Researcher: The target is a SET domain-containing protein from Streptomyces.

Target sequence: MVAVRIVDQPGTGLGLVTEVALREGDVVASICGAEYRSHPTRTSIQIADDRHMDGLQVVAYLNHSCDPGTYVDVRALTVIAARNLVPGDALTFFYPSTEWAMACPFVCACASDGCLGRVHGAQRVPTAVLSRYRLSAHIRELVTVRDAAAAP

Starting minibinder sequence: QPIYIELGRPPEALSLEEAVEAARKEVPDAELVAYMESADPREITIFYELDGKQDKVIIRDGKFSDLQ

Co-folded model of the target and the binder:
């Protein structure tokens, strides 16, 4: 049994779907074999202010959603189900939960209620919106610094 | 580097079960973590994890030259 499928989906291109039922909190995939960079690339996942994982294989196909089915734990290097999922469900995460300023911003097609529209990374997302999501520690720290700099 | 396996049969659709079986023979100690089908129904890619690294095996039922 192979639990994950890489699928070409209309409007979004290649992405991941689960082939098995998952419960909230299940580990969906491990992240391994990263090549680290000091800057974001089209395919990288940020883990700290100046550290980005690139050269990923399966996880590189993990697309964005503003109502994601998974989250990425950058400390444990795992992708975790954010809710119960059934076979055929898309595996997605909220990119601003790890990405501060993306190399390749894009227009989101997820069609969820509260969709961001254009996704640039957390830097351009109001704190009130970000508070609805599980954020990585480096993003929470960067938001704090950003908000402190904007205070009168 | 990917591993390429040709099953050497007349052209026909490759099943996931056949691709998984071929991958397990080639990388018996690896965990098979994901798969991808190509536009050619005779070709399946299996992603695997071994010793903390990911790589892939590309399995094809028939020759790559038959894609023309």
């Amino acid at each position: 049994m192979v639990a994950v499928r890489i699928v070409d989906q209309p409007g979004t291109g290649l992405g991941l779907v689960t082939e098995v039922a998952l419960r909230e909190g299940d580990v969906v995939a491990s992240i391994c074999g990263a090549e680290y960079r000091s800057h974001p690339t089209r395919t990288s996942i940020q883990i700290a202010d100046d550290r980005h994982m690139d050269g990923l294989q399966v996880v590189a196909y993990l697309n964005h959603s503003c109502d994601p089915g998974t989250y990425v734990d950058v400390r444990a290097l795992t992708v975790i189900a954010a809710r119960n999922l059934v076979p055929g469900d898309a595996l997605t995460f909220f990119y601003p939960s790890t990405e501060w300023a993306m190399a390749c911003p894009f227009v989101c097609a997820c069609a969820s209620d509260g969709c961001l529209g254009r996704v640039h990374g957390a830097q351009r997302v109001p704190t009130a919106v970000l508070s609805r999501y599980r954020l990585s520690a480096h993003i929470r720290e960067l938001v704090t610094v950003r908000d402190a700099a904007a205070a009168p | 580097q990917p591993i390429y396996i040709e099953l050497g049969r007349p052209p026909e659709a490759l099943s996931l079960e056949e691709a998984v079986e071929a991958a397990r023979k080639e990388v018996p100690d690896a965990e098979l973590v994901a798969y991808m089908e190509s536009a050619d129904p005779r070709e399946i890619t299996i992603f695997y994890e071994l010793d903390g690294k990911q790589d892939k095996v590309i399995i094809r039922d028939g020759k790559f030259s038959d894609l023309q």

Modeller: All structures and effects on binding here are computed predictions, with no measurements behind them.

Researcher: Is there any binding benefit from E6Q, D61S and L67Y in the binder?

Modeller: No benefit and no harm are predicted. Binder positions 6 and 61, in strands 1 and 4, and loop position 67 make no steady contact with the target before or after, which probably explains why removing two negative charges matters so little. The starting design remains the template, the best design so far.

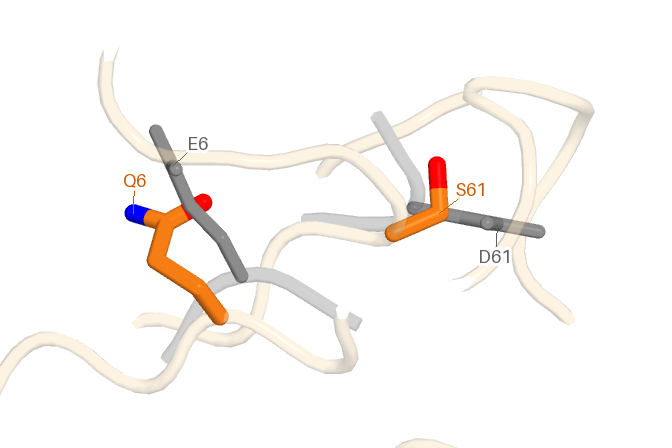
E6Q and D61S, with old side chains gray and new ones orange; target residues, blue in close-ups, are too distant to appear here. Dashes in these pictures mark polar contacts in a single prediction; the discussion ignores those that don't recur across predictions.

Researcher: Would the Y35H, K53F mutant be a stronger or a weaker candidate?

Modeller: Weaker, the prediction suggests. Binder Y35, in strand 2, rests against target V2, R5 and E19. It hydrogen-bonds to E19 and pairs its backbone with target V4 and I6. Histidine keeps those bonds but loses the packing against E19, perhaps because its ring is smaller. Position 53, in strand 4, only grazes target C32 either way.

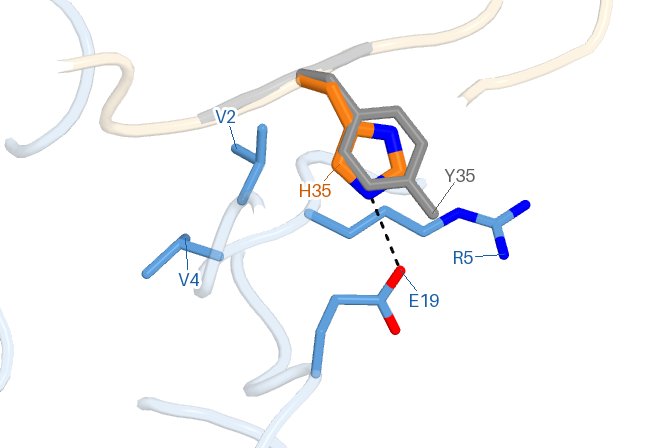
Y35H beside target V2, V4, R5 and E19.

Researcher: Would A34G with F47L bind any differently from the template?

Modeller: Yes, far more weakly in the prediction, which cannot place this mutant reliably. In the template, A34 in strand 2 nestles against target V4 and V58, while F47 in strand 3 covers target I6, Q57 and V58. Both replacements take nonpolar surface away from this largely hydrophobic patch, so either could be responsible.

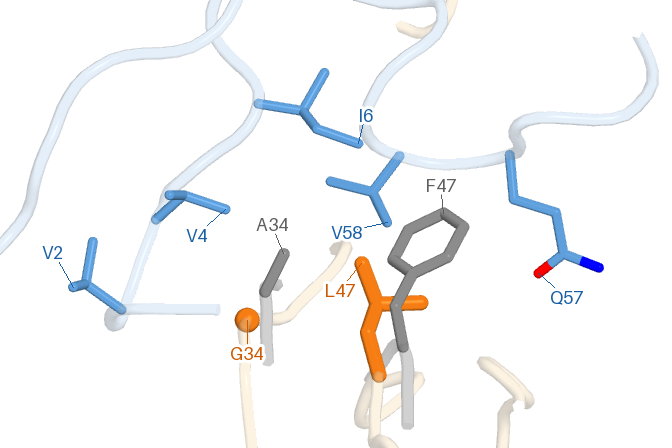
F47L and A34G with target V2, V4, I6, Q57 and V58.

Researcher: Rank L32F with Y35V against the template. Which binds more strongly?

Modeller: The template is predicted to. Binder V35 keeps the backbone pairing and the contacts with target V2 and R5, but loses both packing and hydrogen bonding with E19. Valine suits a strand, yet it is short and has no polar tip. Position 32, in strand 2, just brushes target V2 as leucine or phenylalanine, making position 35 the likelier cause.

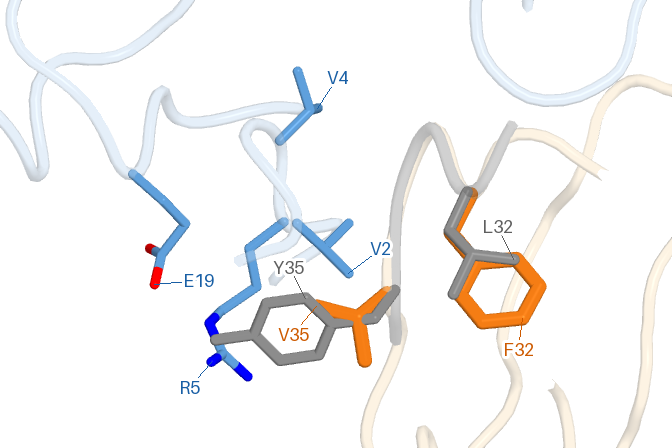
Y35V and L32F with target V2, V4, R5 and E19.

Researcher: Is binding diminished in the F47M, K56Q mutant?

Modeller: Yes, predicted binding is greatly diminished. Binder M47 still meets target Q57 and V58 but no longer I6. A slender, flexible chain may cover this patch less well than a broad ring. K56Q also removes a charge from strand 4, although that position hardly meets target Q57 in either form.

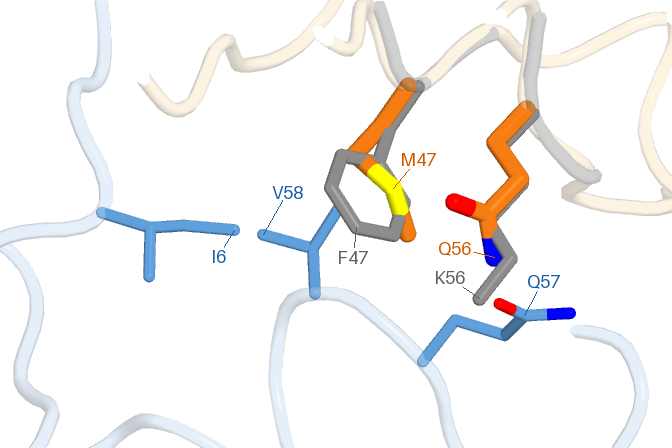
F47M and K56Q near target I6, Q57 and V58.

Researcher: Predict the consequence of A34G, Y35F and K53M for target engagement.

Modeller: Probably much weaker engagement. Without alanine's methyl, binder G34 only skims target V2, V4 and V58. F35 keeps the packing and backbone bonds and adds contact with V4, but has no hydroxyl to bond with E19. M53 gains contact with target G33, while binder Q54 loses its packing against C32 and its backbone bond to Q57. The losses seem to outweigh the gains, though no single replacement can be blamed.

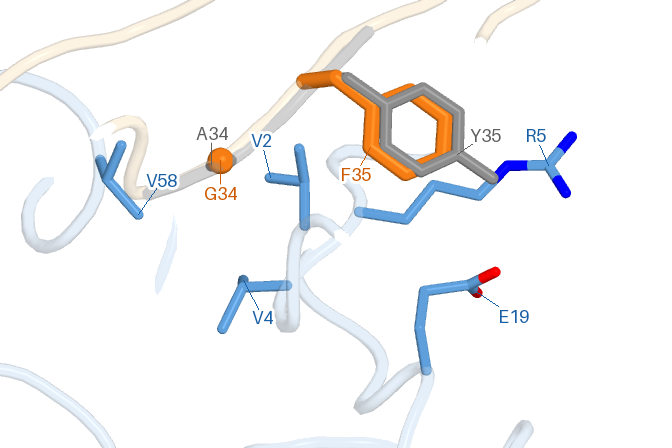
Y35F and A34G with target V2, V4, R5, E19 and V58.

Researcher: Is there any binding benefit from R24G, L32P and A34N?

Modeller: None. They are a severe predicted liability, leaving no dependable model of the complex. Binder R24, in helix 1, and L32 have only glancing contact with target M1 and V2 respectively, but glycine can destabilize a helix and proline can disrupt a strand. Asparagine would also put a larger, polar group where A34 meets two target valines.

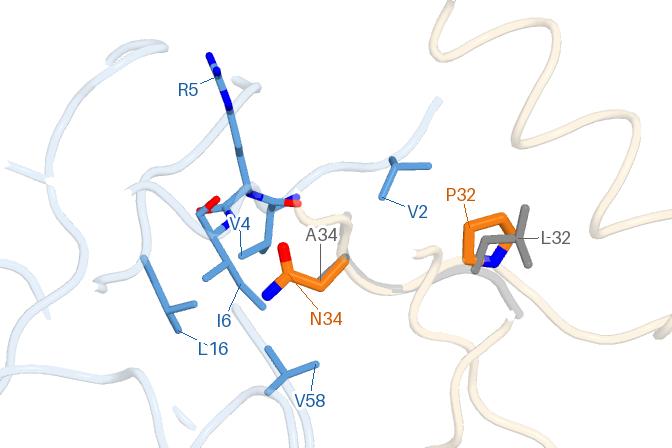
A34N and L32P laid onto the template's pose, with target V2, V4, R5, I6, L16 and V58.

Researcher: Would the V20T, G52N mutant be a stronger or a weaker candidate?

Modeller: Neither; it seems equivalent in the prediction. Binder position 20, in helix 1, stays at the fringe of target V2, and loop position 52 at the fringe of C32 and G33. These edges appear to tolerate polar groups. Binder Q54 loses its backbone bond to target Q57 without evident cost. The template stays.

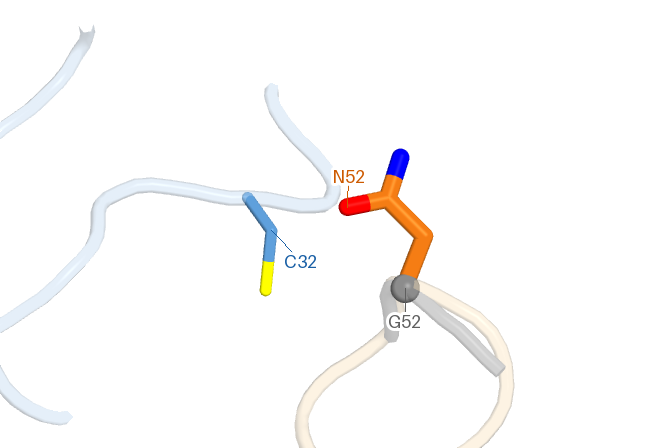
G52N beside target C32.

Researcher: Would Q1G, F47W and L67R leave the binder binding any differently?

Modeller: Yes, it is predicted to bind more strongly. Binder W47 keeps phenylalanine's contacts with target I6, Q57 and V58 and adds a hydrogen bond to Q57. Tryptophan offers both a broad ring and an NH donor, which suits a hydrophobic patch bordered by glutamine. Loop positions 1 and 67 make no steady target contact, so F47W is the likeliest contributor, though it is not tested alone. All three replacements enter the template.

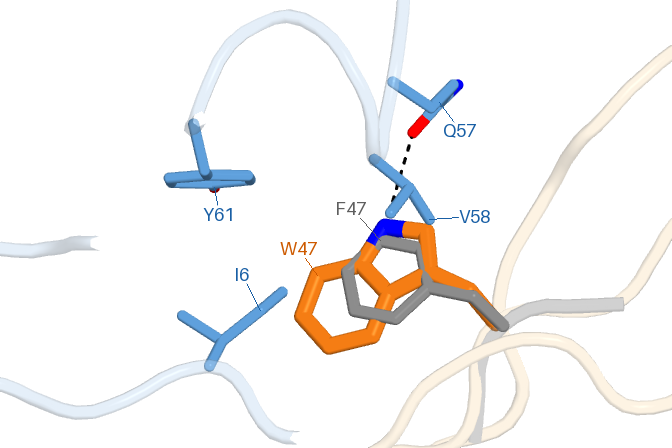
F47W with target I6, Q57, V58 and Y61.

Researcher: Rank I59V with D61S against this new template.

Modeller: The mutant appears stronger in the prediction. Neither strand 4 position has steady target contact before or after, so their own contacts don't explain it. Elsewhere, binder M36 gains packing against target L14, and binder Q54 against V58, perhaps through a small shift of the sheet. Both replacements are carried forward.

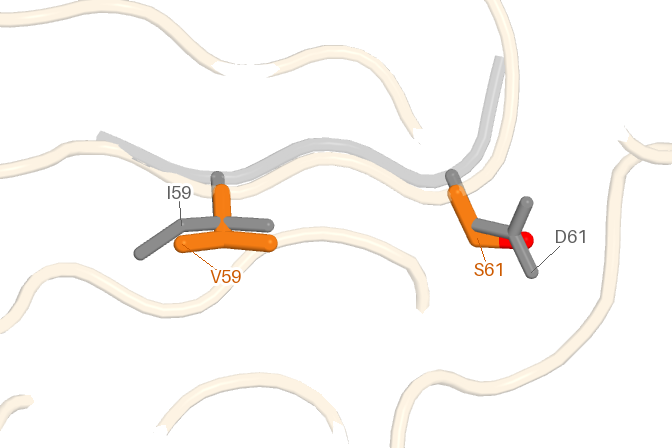
I59V and D61S, with no target residue near enough to draw.

Researcher: Is binding diminished in the V20Q, E49A mutant?

Modeller: Yes, the prediction has it diminished. The longer binder Q20 reaches target M1 and V2 and hydrogen-bonds to the V2 backbone. But shortening E49, in strand 3, all but removes its contact with target C32. Binder M36 also loses target L14, and binder Q54 loses its V58 packing and its backbone bond to Q57. A new bond at the edge apparently cannot make up for all that.

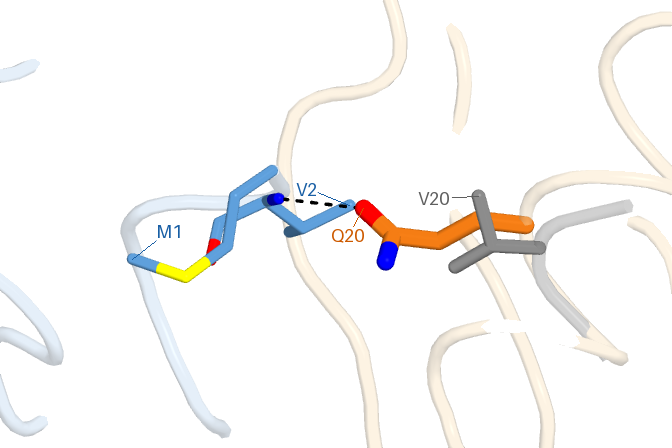
V20Q beside target M1 and V2.

Researcher: Predict the consequence of M36I and E49S for engagement.

Modeller: Probably weaker engagement. Binder M36, in strand 2, spans target I6 and L14, whereas the shorter, branched isoleucine reaches only I6. S49, like alanine, scarcely meets target C32. Binder A34 gains contact with I6, but W47 loses it, and both W47 and Q54 lose hydrogen bonds to target Q57. Side-chain reach may matter at both replaced positions.

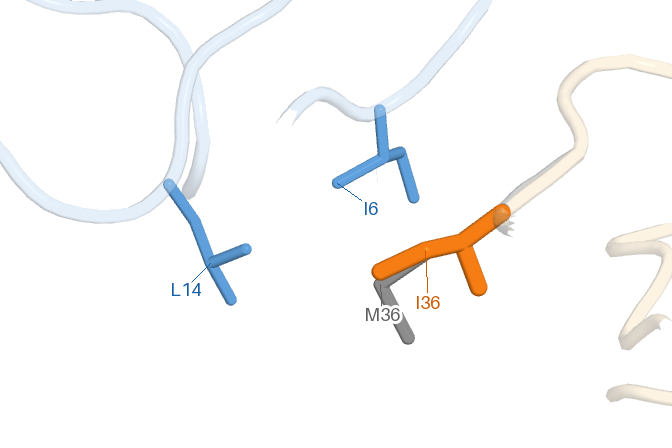
M36I beside target I6 and L14.

Researcher: Is there any binding benefit from V33L with A34W?

Modeller: None. The pair is a major predicted liability, and no trustworthy bound arrangement emerges. Binder V33, in strand 2, only skirts target V2, V4 and V58. A34 sits directly against V4 and V58, where tryptophan probably has no room, however hydrophobic it is.

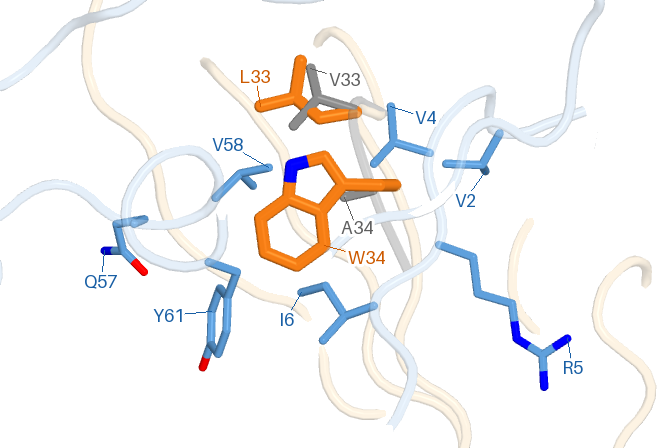
A34W and V33L laid onto the template's pose, with target V2, V4, R5, I6, Q57, V58 and Y61.

Researcher: Would the Y35K, Q54V mutant be a stronger or a weaker candidate?

Modeller: Far weaker, by prediction, and its placement is too uncertain to read contacts from. Lysine might pair with target E19, but it gives up the ring and brings positive charge near target R5. In the template, Q54 in strand 4 lies against target C32, Q57 and V58, and hydrogen-bonds to the V58 backbone. Valine's side chain cannot make that bond.

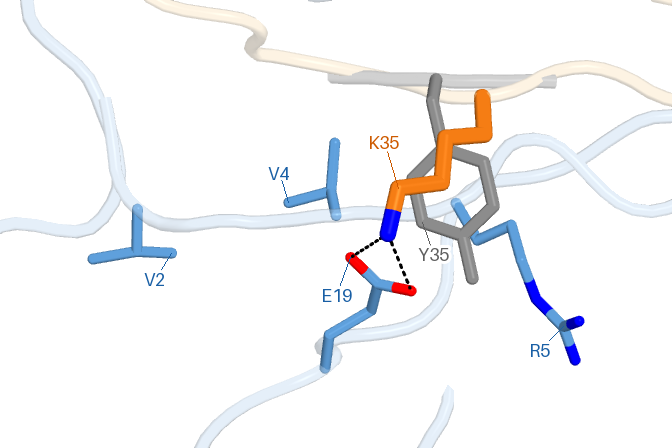
Y35K with target V2, V4, R5 and E19.

Researcher: Would A34S, G52A and D55E bind any differently from the template?

Modeller: Yes, much more weakly as modelled, with no convincing docked position. Serine would bring a hydroxyl against target V4 and V58. Binder G52 now has a backbone hydrogen bond with target G33, which may depend on glycine's flexibility, although asparagine is tolerated there in the starting design. D55, in strand 4, only brushes target Q57. The three effects cannot be separated.

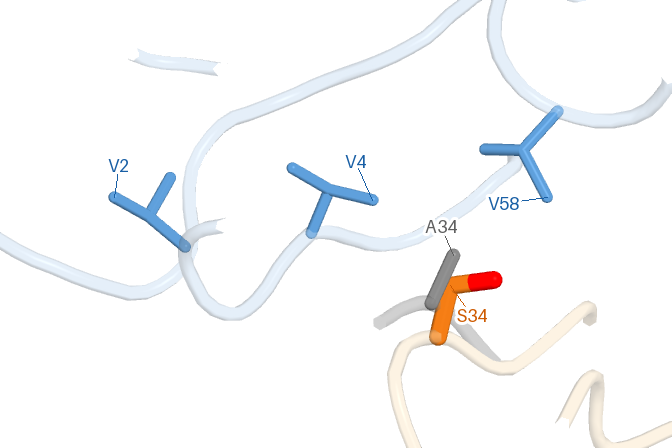
A34S with target V2, V4 and V58.

Researcher: Rank V33L, A34V and Q54S together against the template.

Modeller: The template is predicted to bind far more strongly, and the mutant has no reliable placement. Even valine may crowd the space that binder A34 occupies beside target V4 and V58. Serine at 54 is probably too short to reproduce glutamine's bond to the V58 backbone, and V33L could disturb the strand as well.

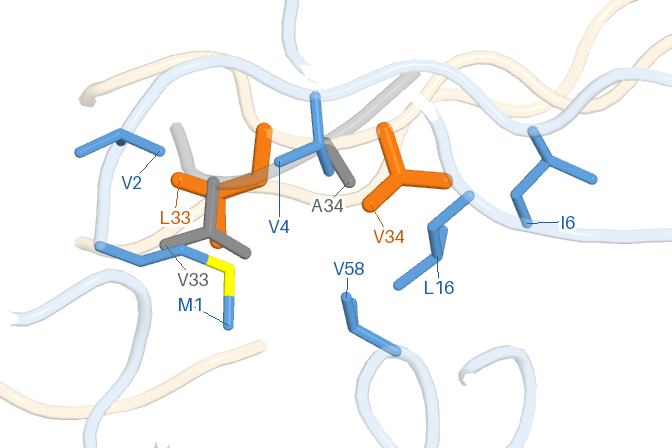
A34V and V33L with target M1, V2, V4, I6, L16 and V58.

Researcher: Is binding diminished with A34V, W47F and E49Y?

Modeller: Yes, sharply in the prediction, and again the bound arrangement is uncertain. Phenylalanine cannot make tryptophan's hydrogen bond to target Q57, but the starting design accommodates it. Crowding therefore seems a likelier cause, from binder V34 beside the target valines or Y49 beside target C32.

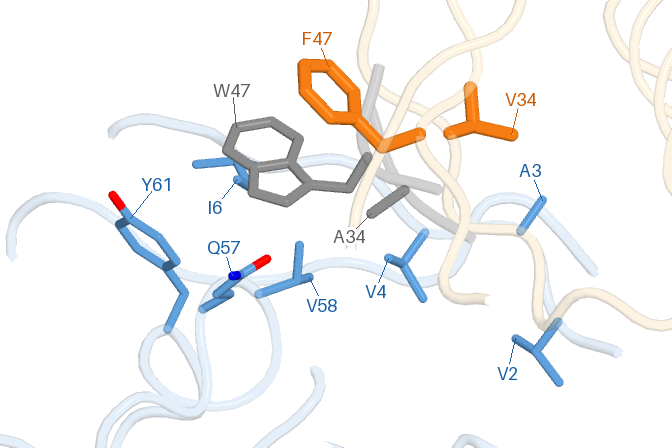
A34V and W47F with target V2, A3, V4, I6, Q57, V58 and Y61.

Researcher: Which design is best overall?

Modeller: The template carrying Q1G, F47W, I59V, D61S and L67R. It is predicted to bind far better than the start, with a confidently modelled interface.

Final sequence: GPIYIELGRPPEALSLEEAVEAARKEVPDAELVAYMESADPREITIWYELDGKQDKVIVRSGKFSDRQ

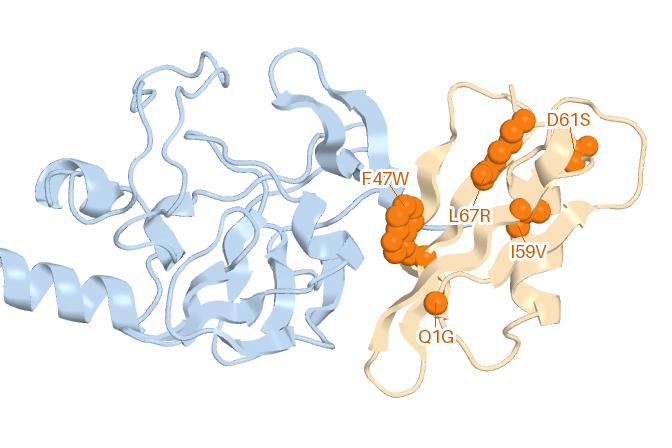
The final complex, with the target pale blue, the binder pale orange and side chains that differ from the start as orange spheres.

Researcher: What does this target want from a binder?

Modeller: The predictions favor a strand that pairs with the target backbone at V4 and I6. Along it, they favor alanine at binder position 34, small and nonpolar against target V4 and V58, and tyrosine at 35, which both rests against and hydrogen-bonds to target E19. Methionine at 36 reaches target I6 and L14, and glutamate at 37 forms a salt bridge with target R5, though it is never varied.

On the neighboring strands, they favor tryptophan at 47 to cover target I6 and V58 while bonding to Q57, glutamate at 49 to reach C32, and glutamine at 54 to bond with the V58 backbone. In the loop, binder G52 adds a backbone bond to target G33.

They argue against changing A34, since every mutant that does so fares far worse, and against replacing Y35, losing the ring at 47 or shortening 36, 49 or 54. Because the replacements always come in groups, each preference remains an inference.